Engineer: The target is a DUF3489 domain-containing protein from an unclassified Methylobacterium.

Target sequence: MTKQARLLALLQRPEGATLAQLMTSTGWLAHSTRAALTRLRQAGHLITRSTSQHGEGTYHIAAEAPCSTPANR

Starting nanobody, numbered sequentially along the chain: QVQLQESGGGLVQAGGSLRLSCAASGRTDSIFNMGWFRQAPGKEREFVATINLVIDYTYYTDSVKGRFTISRDNAKNTVYLQMNSLKPDDTAVYYCAAKVDVRGGYYREGNYDYWGQGTQVTVSS

The two are predicted to dock like this:
């Protein structure tokens, strides 16, 4: 298992992941974690950030719609 | 490269429980996610539950939350679906699926690369 695979697994959750969650899963400091997010974006992953109710950013890979809702096409 | 074999299906009365098993063999170290889908007669196959094998994240479709639990055996490449409080609407063929590609989402059947042959679950009233 690679640390990149851990990041991708967290980012693909419907709720995404905060920077702190990404750091805890990889054991990286914030700088290294942000650099990894940049490398994933450069590799073509559509990583977006939204702000939670507590002001903390949540990162996620662009949403995959659940199966079979025509209005979501 | 990956083979999946489901077991544990059967006939059960409403309110009852069943535990499905899915044993993976072959190149199992490549599996990123394992999940369960189901298909009722005359309906499309639908997502039920998934577990990510890297971070142990679990996710469920809304109709089974609180009743079904997906888990895995750390010593073997086996995933389980514990189904409690079964309803007649849960009647379906249940399919195990494995996703090896780390890209894409968890919920669409098109994102899963390997499939079992299915096991029938029948819930009588």
């Amino acid at each position: 298992m690679t640390k990149q695979a851990r990041l991708l697994a967290l980012l693909q959750r419907p709720e995404g992941a905060t920077l702190a969650q990404l750091m805890t899963s990889t054991g990286w400091l914030a700088h290294s974690t942000r650099a990894a997010l940049t490398r994933l974006r450069q590799a073509g992953h559509l990583i977006t950030r939204s702000t939670s109710q507590h002001g903390e950013g949540t990162y996620h890979i662009a949403a995959e719609a659940p199966c079979s809702t025509p209005a979501n096409r | 490269q990956v083979q999946l074999q489901e077991s544990g299906g059967g006939l059960v009365q409403a309110g009852g429980s069943l535990r499905l098993s899915c044993a993976a063999s072959g190149r199992t170290d490549s599996i990123f996610n394992m999940g369960w889908f189901r298909q009722a007669p005359g309906k499309e196959r639908e997502f039920v539950a998934t577990i990510n094998l890297v971070i142990d994240y679990t996710y469920y479709t809304d109709s089974v939350k609180g009743r079904f639990t997906i888990s895995r055996d750390n010593a073997k490449n086996t995933v389980y679906l514990q189904m409690n409080s079964l309803k007649p609407d849960d009647t379906a063929v249940y399919y195990c699926a494995a996703k090896v590609d780390v890209r894409g989402g968890y919920y669409r059947e098109g994102n899963y690369d390997y499939w079992g042959q299915g096991t029938q679950v029948t819930v009588s009233s």

Analyst: Every structure and binding effect we discuss is inferred by computation rather than measured.

Engineer: The first round is Y57D. In the binder's CDR2, Y57 lies against target R13, P14 and E15 and hydrogen-bonds to E15. Does Y57D give better affinity than the starting design has?

Analyst: No, predicted affinity is far poorer, and the variant has no reliable modelled placement on the target. Aspartate probably fails to cover the surface the ring covers, and it may also be repelled by target E15.

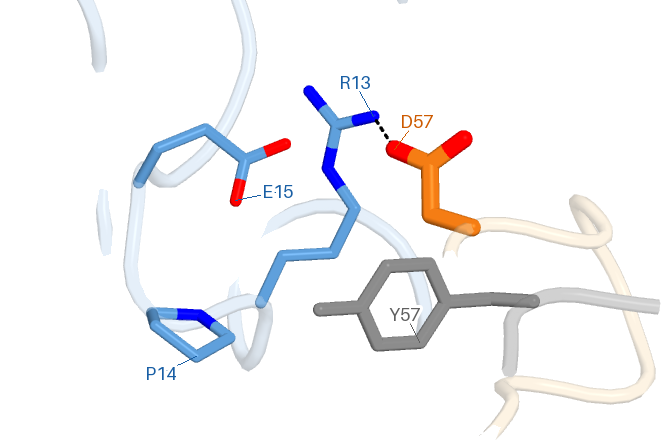
Binder Y57D beside target R13, P14 and E15, with the old side chain gray, the new one orange and target residues blue. Dashes in these pictures mark polar contacts in a single prediction; a bond that most other predictions lack is treated as absent in the text.

Engineer: Nearby, binder Y59 rests on target P14. What happens to binding if we go with Y59D?

Analyst: Predicted binding gets much weaker, again with no dependable pose to inspect. Aromatic rings often stack well on proline, and a small charged side chain is likely a poor replacement. The starting design remains the running best.

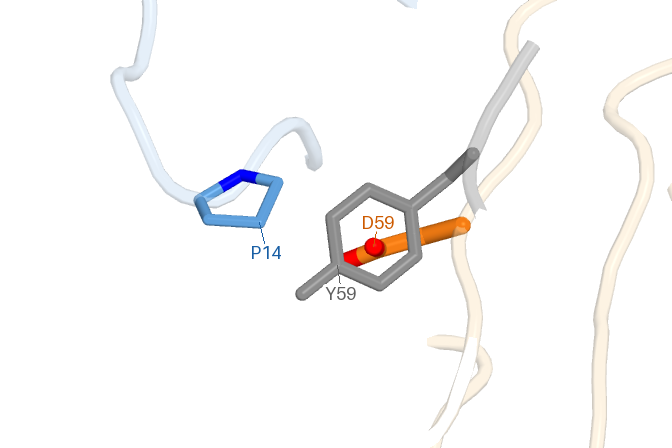
Binder Y59D with target P14.

Engineer: Binder L53, also in CDR2, only grazes target M1. Sort L53F into one of three bins: stronger binder, weaker binder, or no change.

Analyst: Essentially no change is predicted, so leucine stays. The phenylalanine finds no lasting partner, although the backbone of binder V54 gains a hydrogen bond to target R6. Position 53 seems too peripheral for the extra bulk to count.

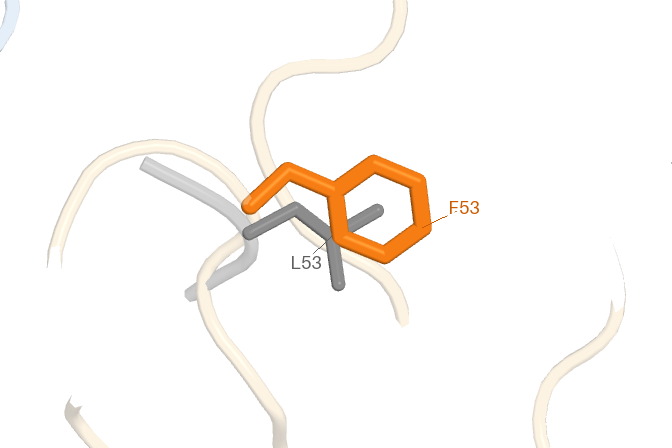
Binder L53F, with no target residue near enough to be drawn.

Engineer: In CDR3, binder R103 leans on target H45. Does the R103Y variant bind less or more avidly than the running best?

Analyst: More avidly, by prediction, and R103Y is carried forward. The tyrosine keeps target H45 and adds target L8. The pose shifts, and binder Y106 moves its hydrogen bond from the backbone of target A9 to that of Q12. An aromatic ring plausibly suits this leucine and histidine patch better than a flexible, charged arginine does.

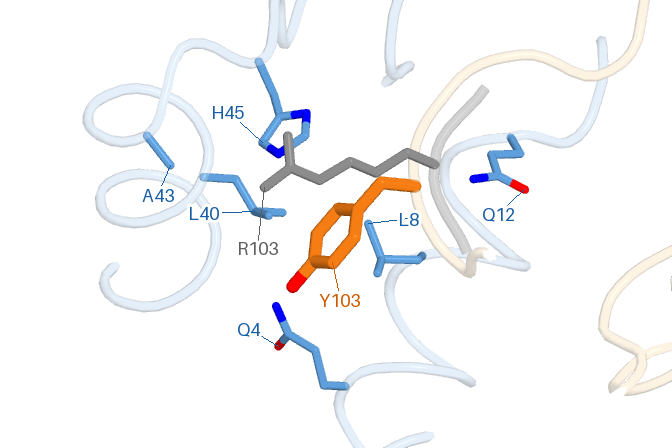
Binder R103Y among target Q4, L8, Q12, L40, A43 and H45.

Engineer: Binder G105 makes only glancing contact with target A63. Does G105T give better affinity than the running best has?

Analyst: No, computed affinity is about equal, and the substitution is dropped. Threonine settles against target A63 and binder Y103 gains a hydrogen bond to target Q4, but binder Y106 loses its bond to the target's Q12 backbone. The gains and the loss may cancel.

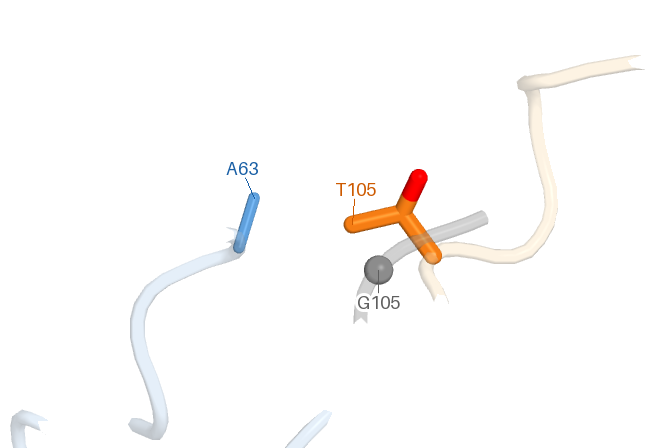
Binder G105T next to target A63.

Engineer: In the running best, binder Y57 sits against target R13. What happens to binding with Y57N?

Analyst: It gets weaker in the prediction. Asparagine still reaches target R13, but binder V54 trades target M1 for A5, and binder Y106 no longer nestles against target Q12. Together with Y57D, this suggests that a short polar side chain cannot stand in for the broad ring, even without a negative charge.

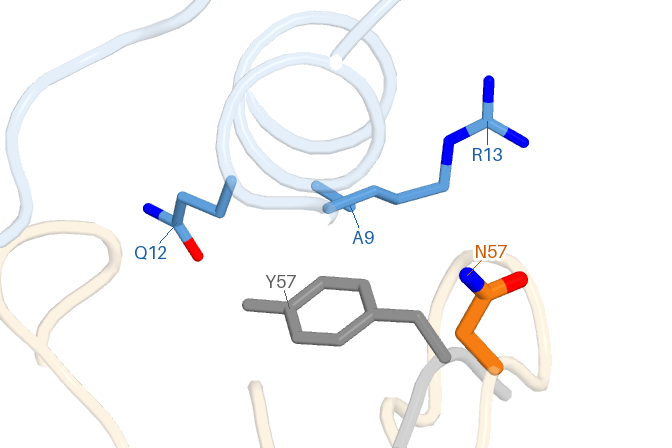
Binder Y57N with target A9, Q12 and R13.

Engineer: Binder G104, in CDR3, just brushes target Q12. Which bin does G104Y belong in: stronger, weaker or unchanged?

Analyst: It is a weaker binder, as modelled, so glycine stays. The tyrosine does meet target A63 and E64, so the contacts alone don't explain the decline. Perhaps the loop needs a backbone shape that glycine adopts more easily.

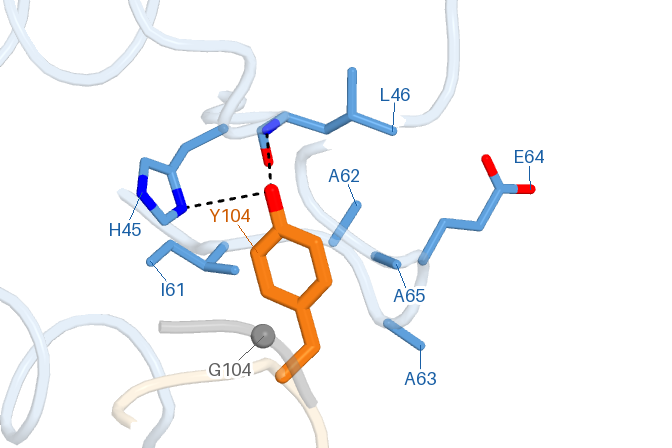
Binder G104Y near target H45, L46 and the stretch from I61 to A65.

Engineer: Binder Y106 lies against target Q12 and hydrogen-bonds to its backbone. Is the Y106H variant a less or more avid binder than the running best?

Analyst: It is predicted to be far more avid, and the running best becomes R103Y/Y106H. Yet the histidine holds no persistent contact with the target, so its contacts don't account for the gain. One possibility is that the smaller ring lets the rest of the interface seat more comfortably.

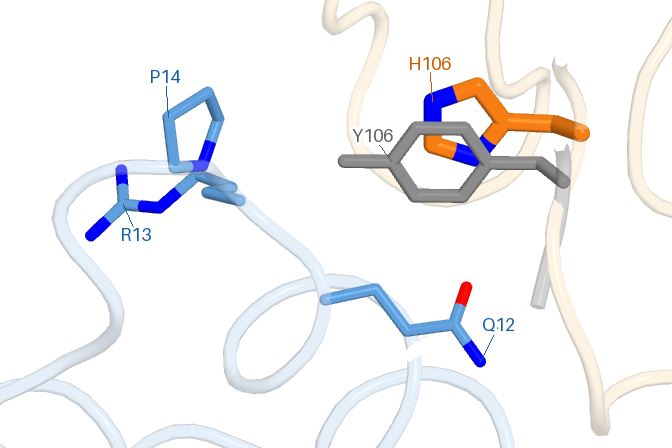
Binder Y106H with target Q12, R13 and P14.

Engineer: Binder G104 now skims both Q12 and A63 of the target. Does G104L improve on the affinity of the running best?

Analyst: No, expected affinity is much poorer. Leucine hardly reaches target Q12. Binder R108 gains contact with target E64 and binder N111 hydrogen-bonds to it, but binder I55 loses target R13, and binder Y57 loses both its packing and its hydrogen bond with target E15. A side chain here may reshape CDR3 at the expense of CDR2's hold.

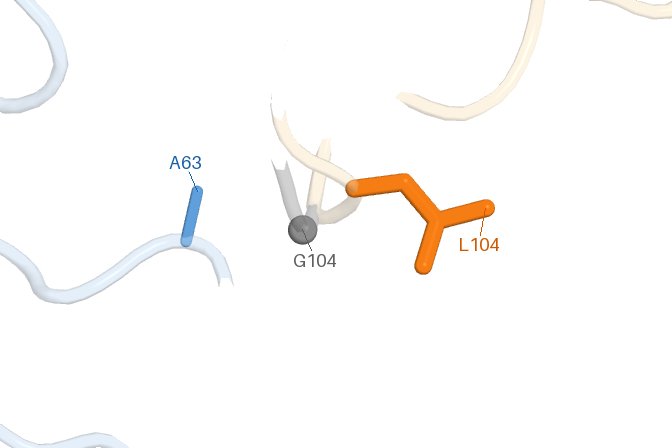
Binder G104L beside target A63.

Engineer: Take that same glycine, with its light touch on target Q12 and A63. What happens if we go with G104Y now that the binder carries H106?

Analyst: Modelled binding gets much weaker. The tyrosine lands on target P66 and the pose moves. Binder H106 picks up target Q12, while binder I55 gains target R6 and loses R13. With leucine and tyrosine both unfavorable, position 104 probably needs glycine's small size or flexibility.

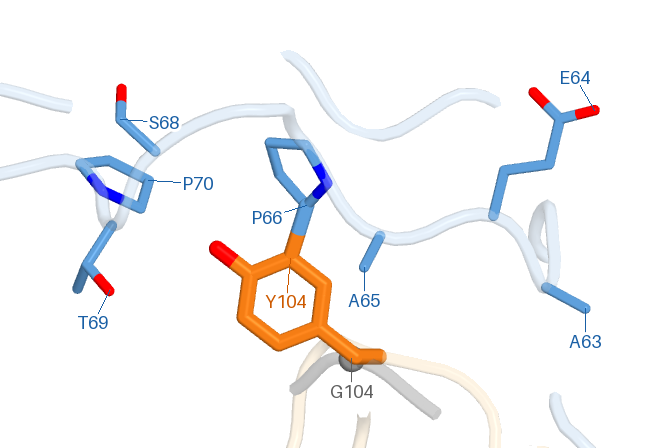
Binder G104Y with target A63, E64, A65, P66, S68, T69 and P70.

Engineer: Back in CDR2, binder I55 fits against target A9, L10 and R13. How would you sort I55V: stronger binder, weaker binder, or no change?

Analyst: A far weaker binder, according to the prediction. Valine keeps target A9 and L10 but loses R13. It is only one carbon smaller, which suggests that isoleucine's extra reach matters, perhaps to meet the nonpolar stem of that arginine.

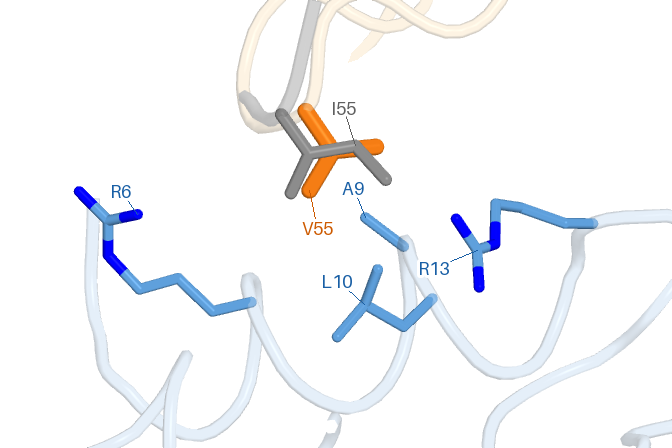
Binder I55V among target R6, A9, L10 and R13.

Engineer: Its binder neighbor V54 contacts A5 and R6 on the target helix. Does the V54A variant bind less or more avidly than the running best?

Analyst: About equally avidly, as computed, so valine is retained. Alanine touches target M1 and R6, and binder I55 also picks up R6. These small adjustments may make up for the trimmed side chain.

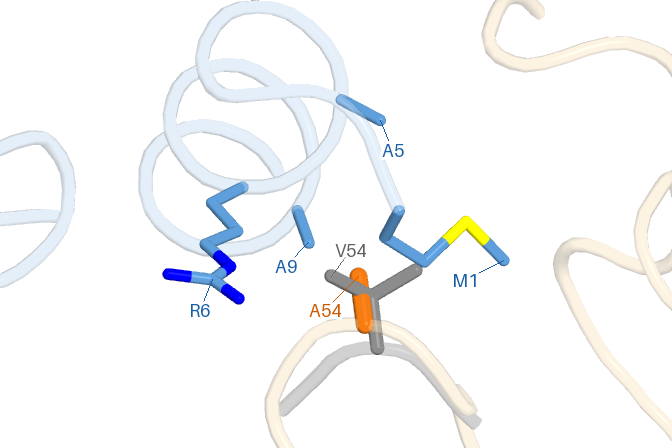
Binder V54A with target M1, A5, R6 and A9.

Engineer: In CDR1, binder S30 scarcely meets target M1. Does S30D give better affinity than the running best has?

Analyst: No, predicted affinity is about the same, and serine stays. Aspartate has equally faint contact with target M1. The position is probably exposed enough to take a charge without affecting the interface much.

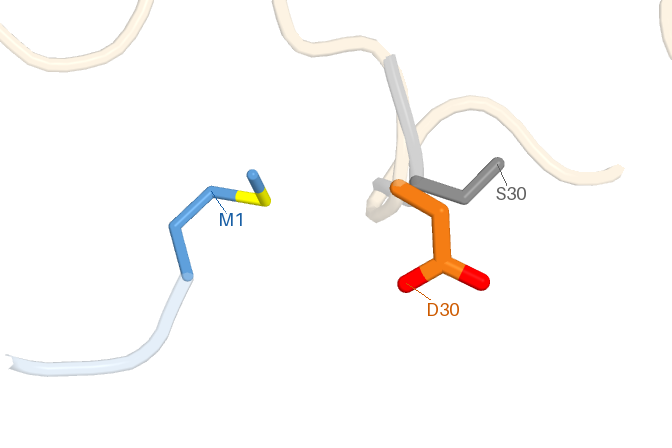
Binder S30D near target M1.

Engineer: Return to binder I55 and its contacts with target A9, L10 and R13. What does I55D do to binding?

Analyst: Binding is predicted to weaken sharply. Aspartate forms a salt bridge with target R13 but gives up A9 and L10. Elsewhere, binder F32 gains target L8, binder V54 gains target A9, and binder Y103 hydrogen-bonds to target Q4. Apparently none of that repays the lost hydrophobic packing and the likely cost of stripping water from a charged group.

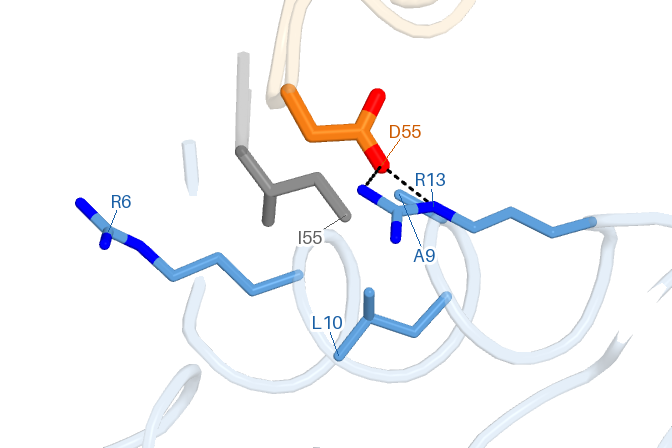
Binder I55D among target R6, A9, L10 and R13.

Engineer: Binder Y59 still rests on target P14. Which bin for Y59L: stronger, weaker or no change?

Analyst: Weaker by a large margin in the prediction, even though leucine still contacts target P14 and binder F32 gains target L8. Since aspartate also fares badly here, the likely requirement is a flat aromatic face against the proline, which hydrophobicity alone doesn't supply.

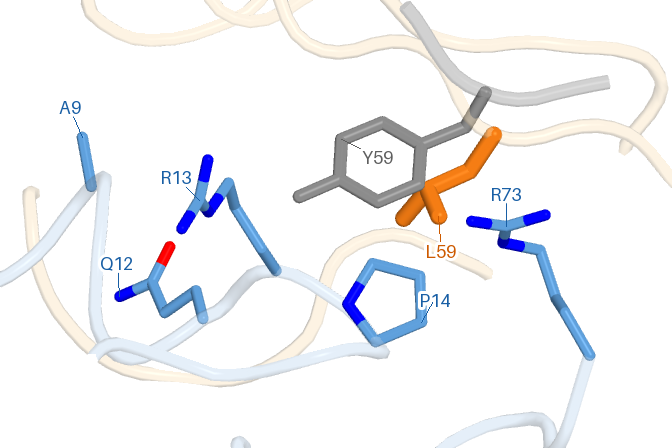
Binder Y59L with target A9, Q12, R13, P14 and R73.

Engineer: Binder Y103 spans target L8 and H45. Does the Y103I variant bind less or more avidly than the running best?

Analyst: Much less avidly, as modelled. The pose shifts, and isoleucine keeps target H45 but loses L8. Arginine at this position also lacks the L8 contact, so tyrosine's advantage plausibly comes from covering both target residues at once.

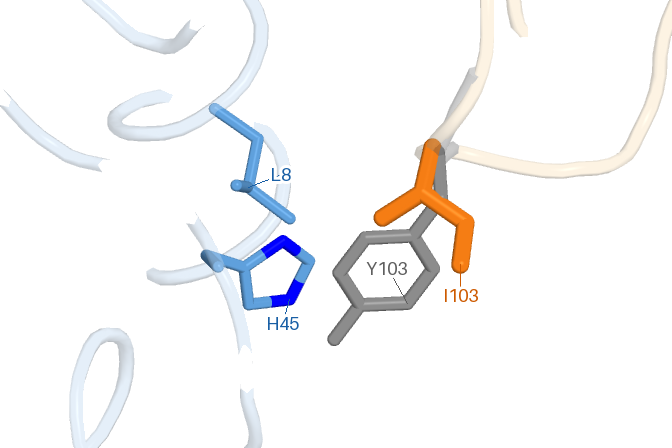
Binder Y103I with target L8 and H45, the old binder laid onto the new pose.

Engineer: Which design is best overall?

Analyst: R103Y/Y106H, which has a confidently modelled interface and is predicted to bind far better than the starting nanobody.

Its sequence is: QVQLQESGGGLVQAGGSLRLSCAASGRTDSIFNMGWFRQAPGKEREFVATINLVIDYTYYTDSVKGRFTISRDNAKNTVYLQMNSLKPDDTAVYYCAAKVDVYGGHYREGNYDYWGQGTQVTVSS

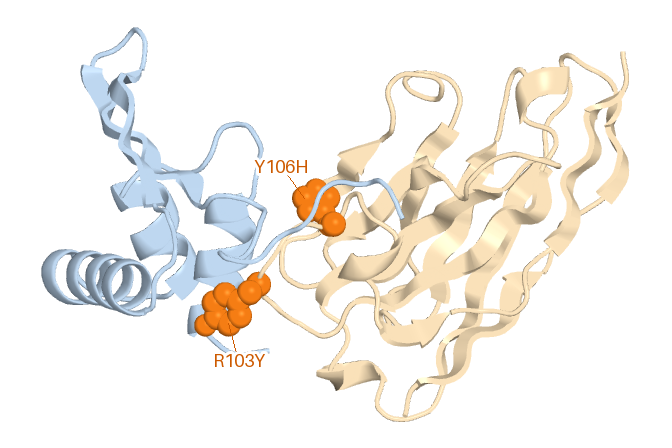
The whole final complex, with the target pale blue, the binder pale orange and the R103Y/Y106H side chains as orange spheres.

Engineer: What does this target want from a binder?

Analyst: The predictions favor nonpolar and aromatic cover for the target's helical A5, L8, A9 and L10, and for its loop from R13 to E15. In CDR2, that means isoleucine at 55 to reach target A9, L10 and R13, tyrosine at 57 to lie along the loop and hydrogen-bond to target E15, and tyrosine at 59 against target P14. In CDR3, they favor tyrosine at 103 across target L8 and H45, glycine at 104, and histidine over tyrosine at 106, though the reason for that preference is unclear.

Binder F32 and V102 also contact the helix, but no substitution tests them. Binder positions 30, 53, 54 and 105 each tolerate the one substitution tried, without predicted gain. The predictions argue against shortening I55, replacing the rings at 57, 59 or 103 with the nonaromatic residues tried, and adding bulk at 104. They also disfavor aspartate at 55, 57 or 59, even where it offers a salt bridge.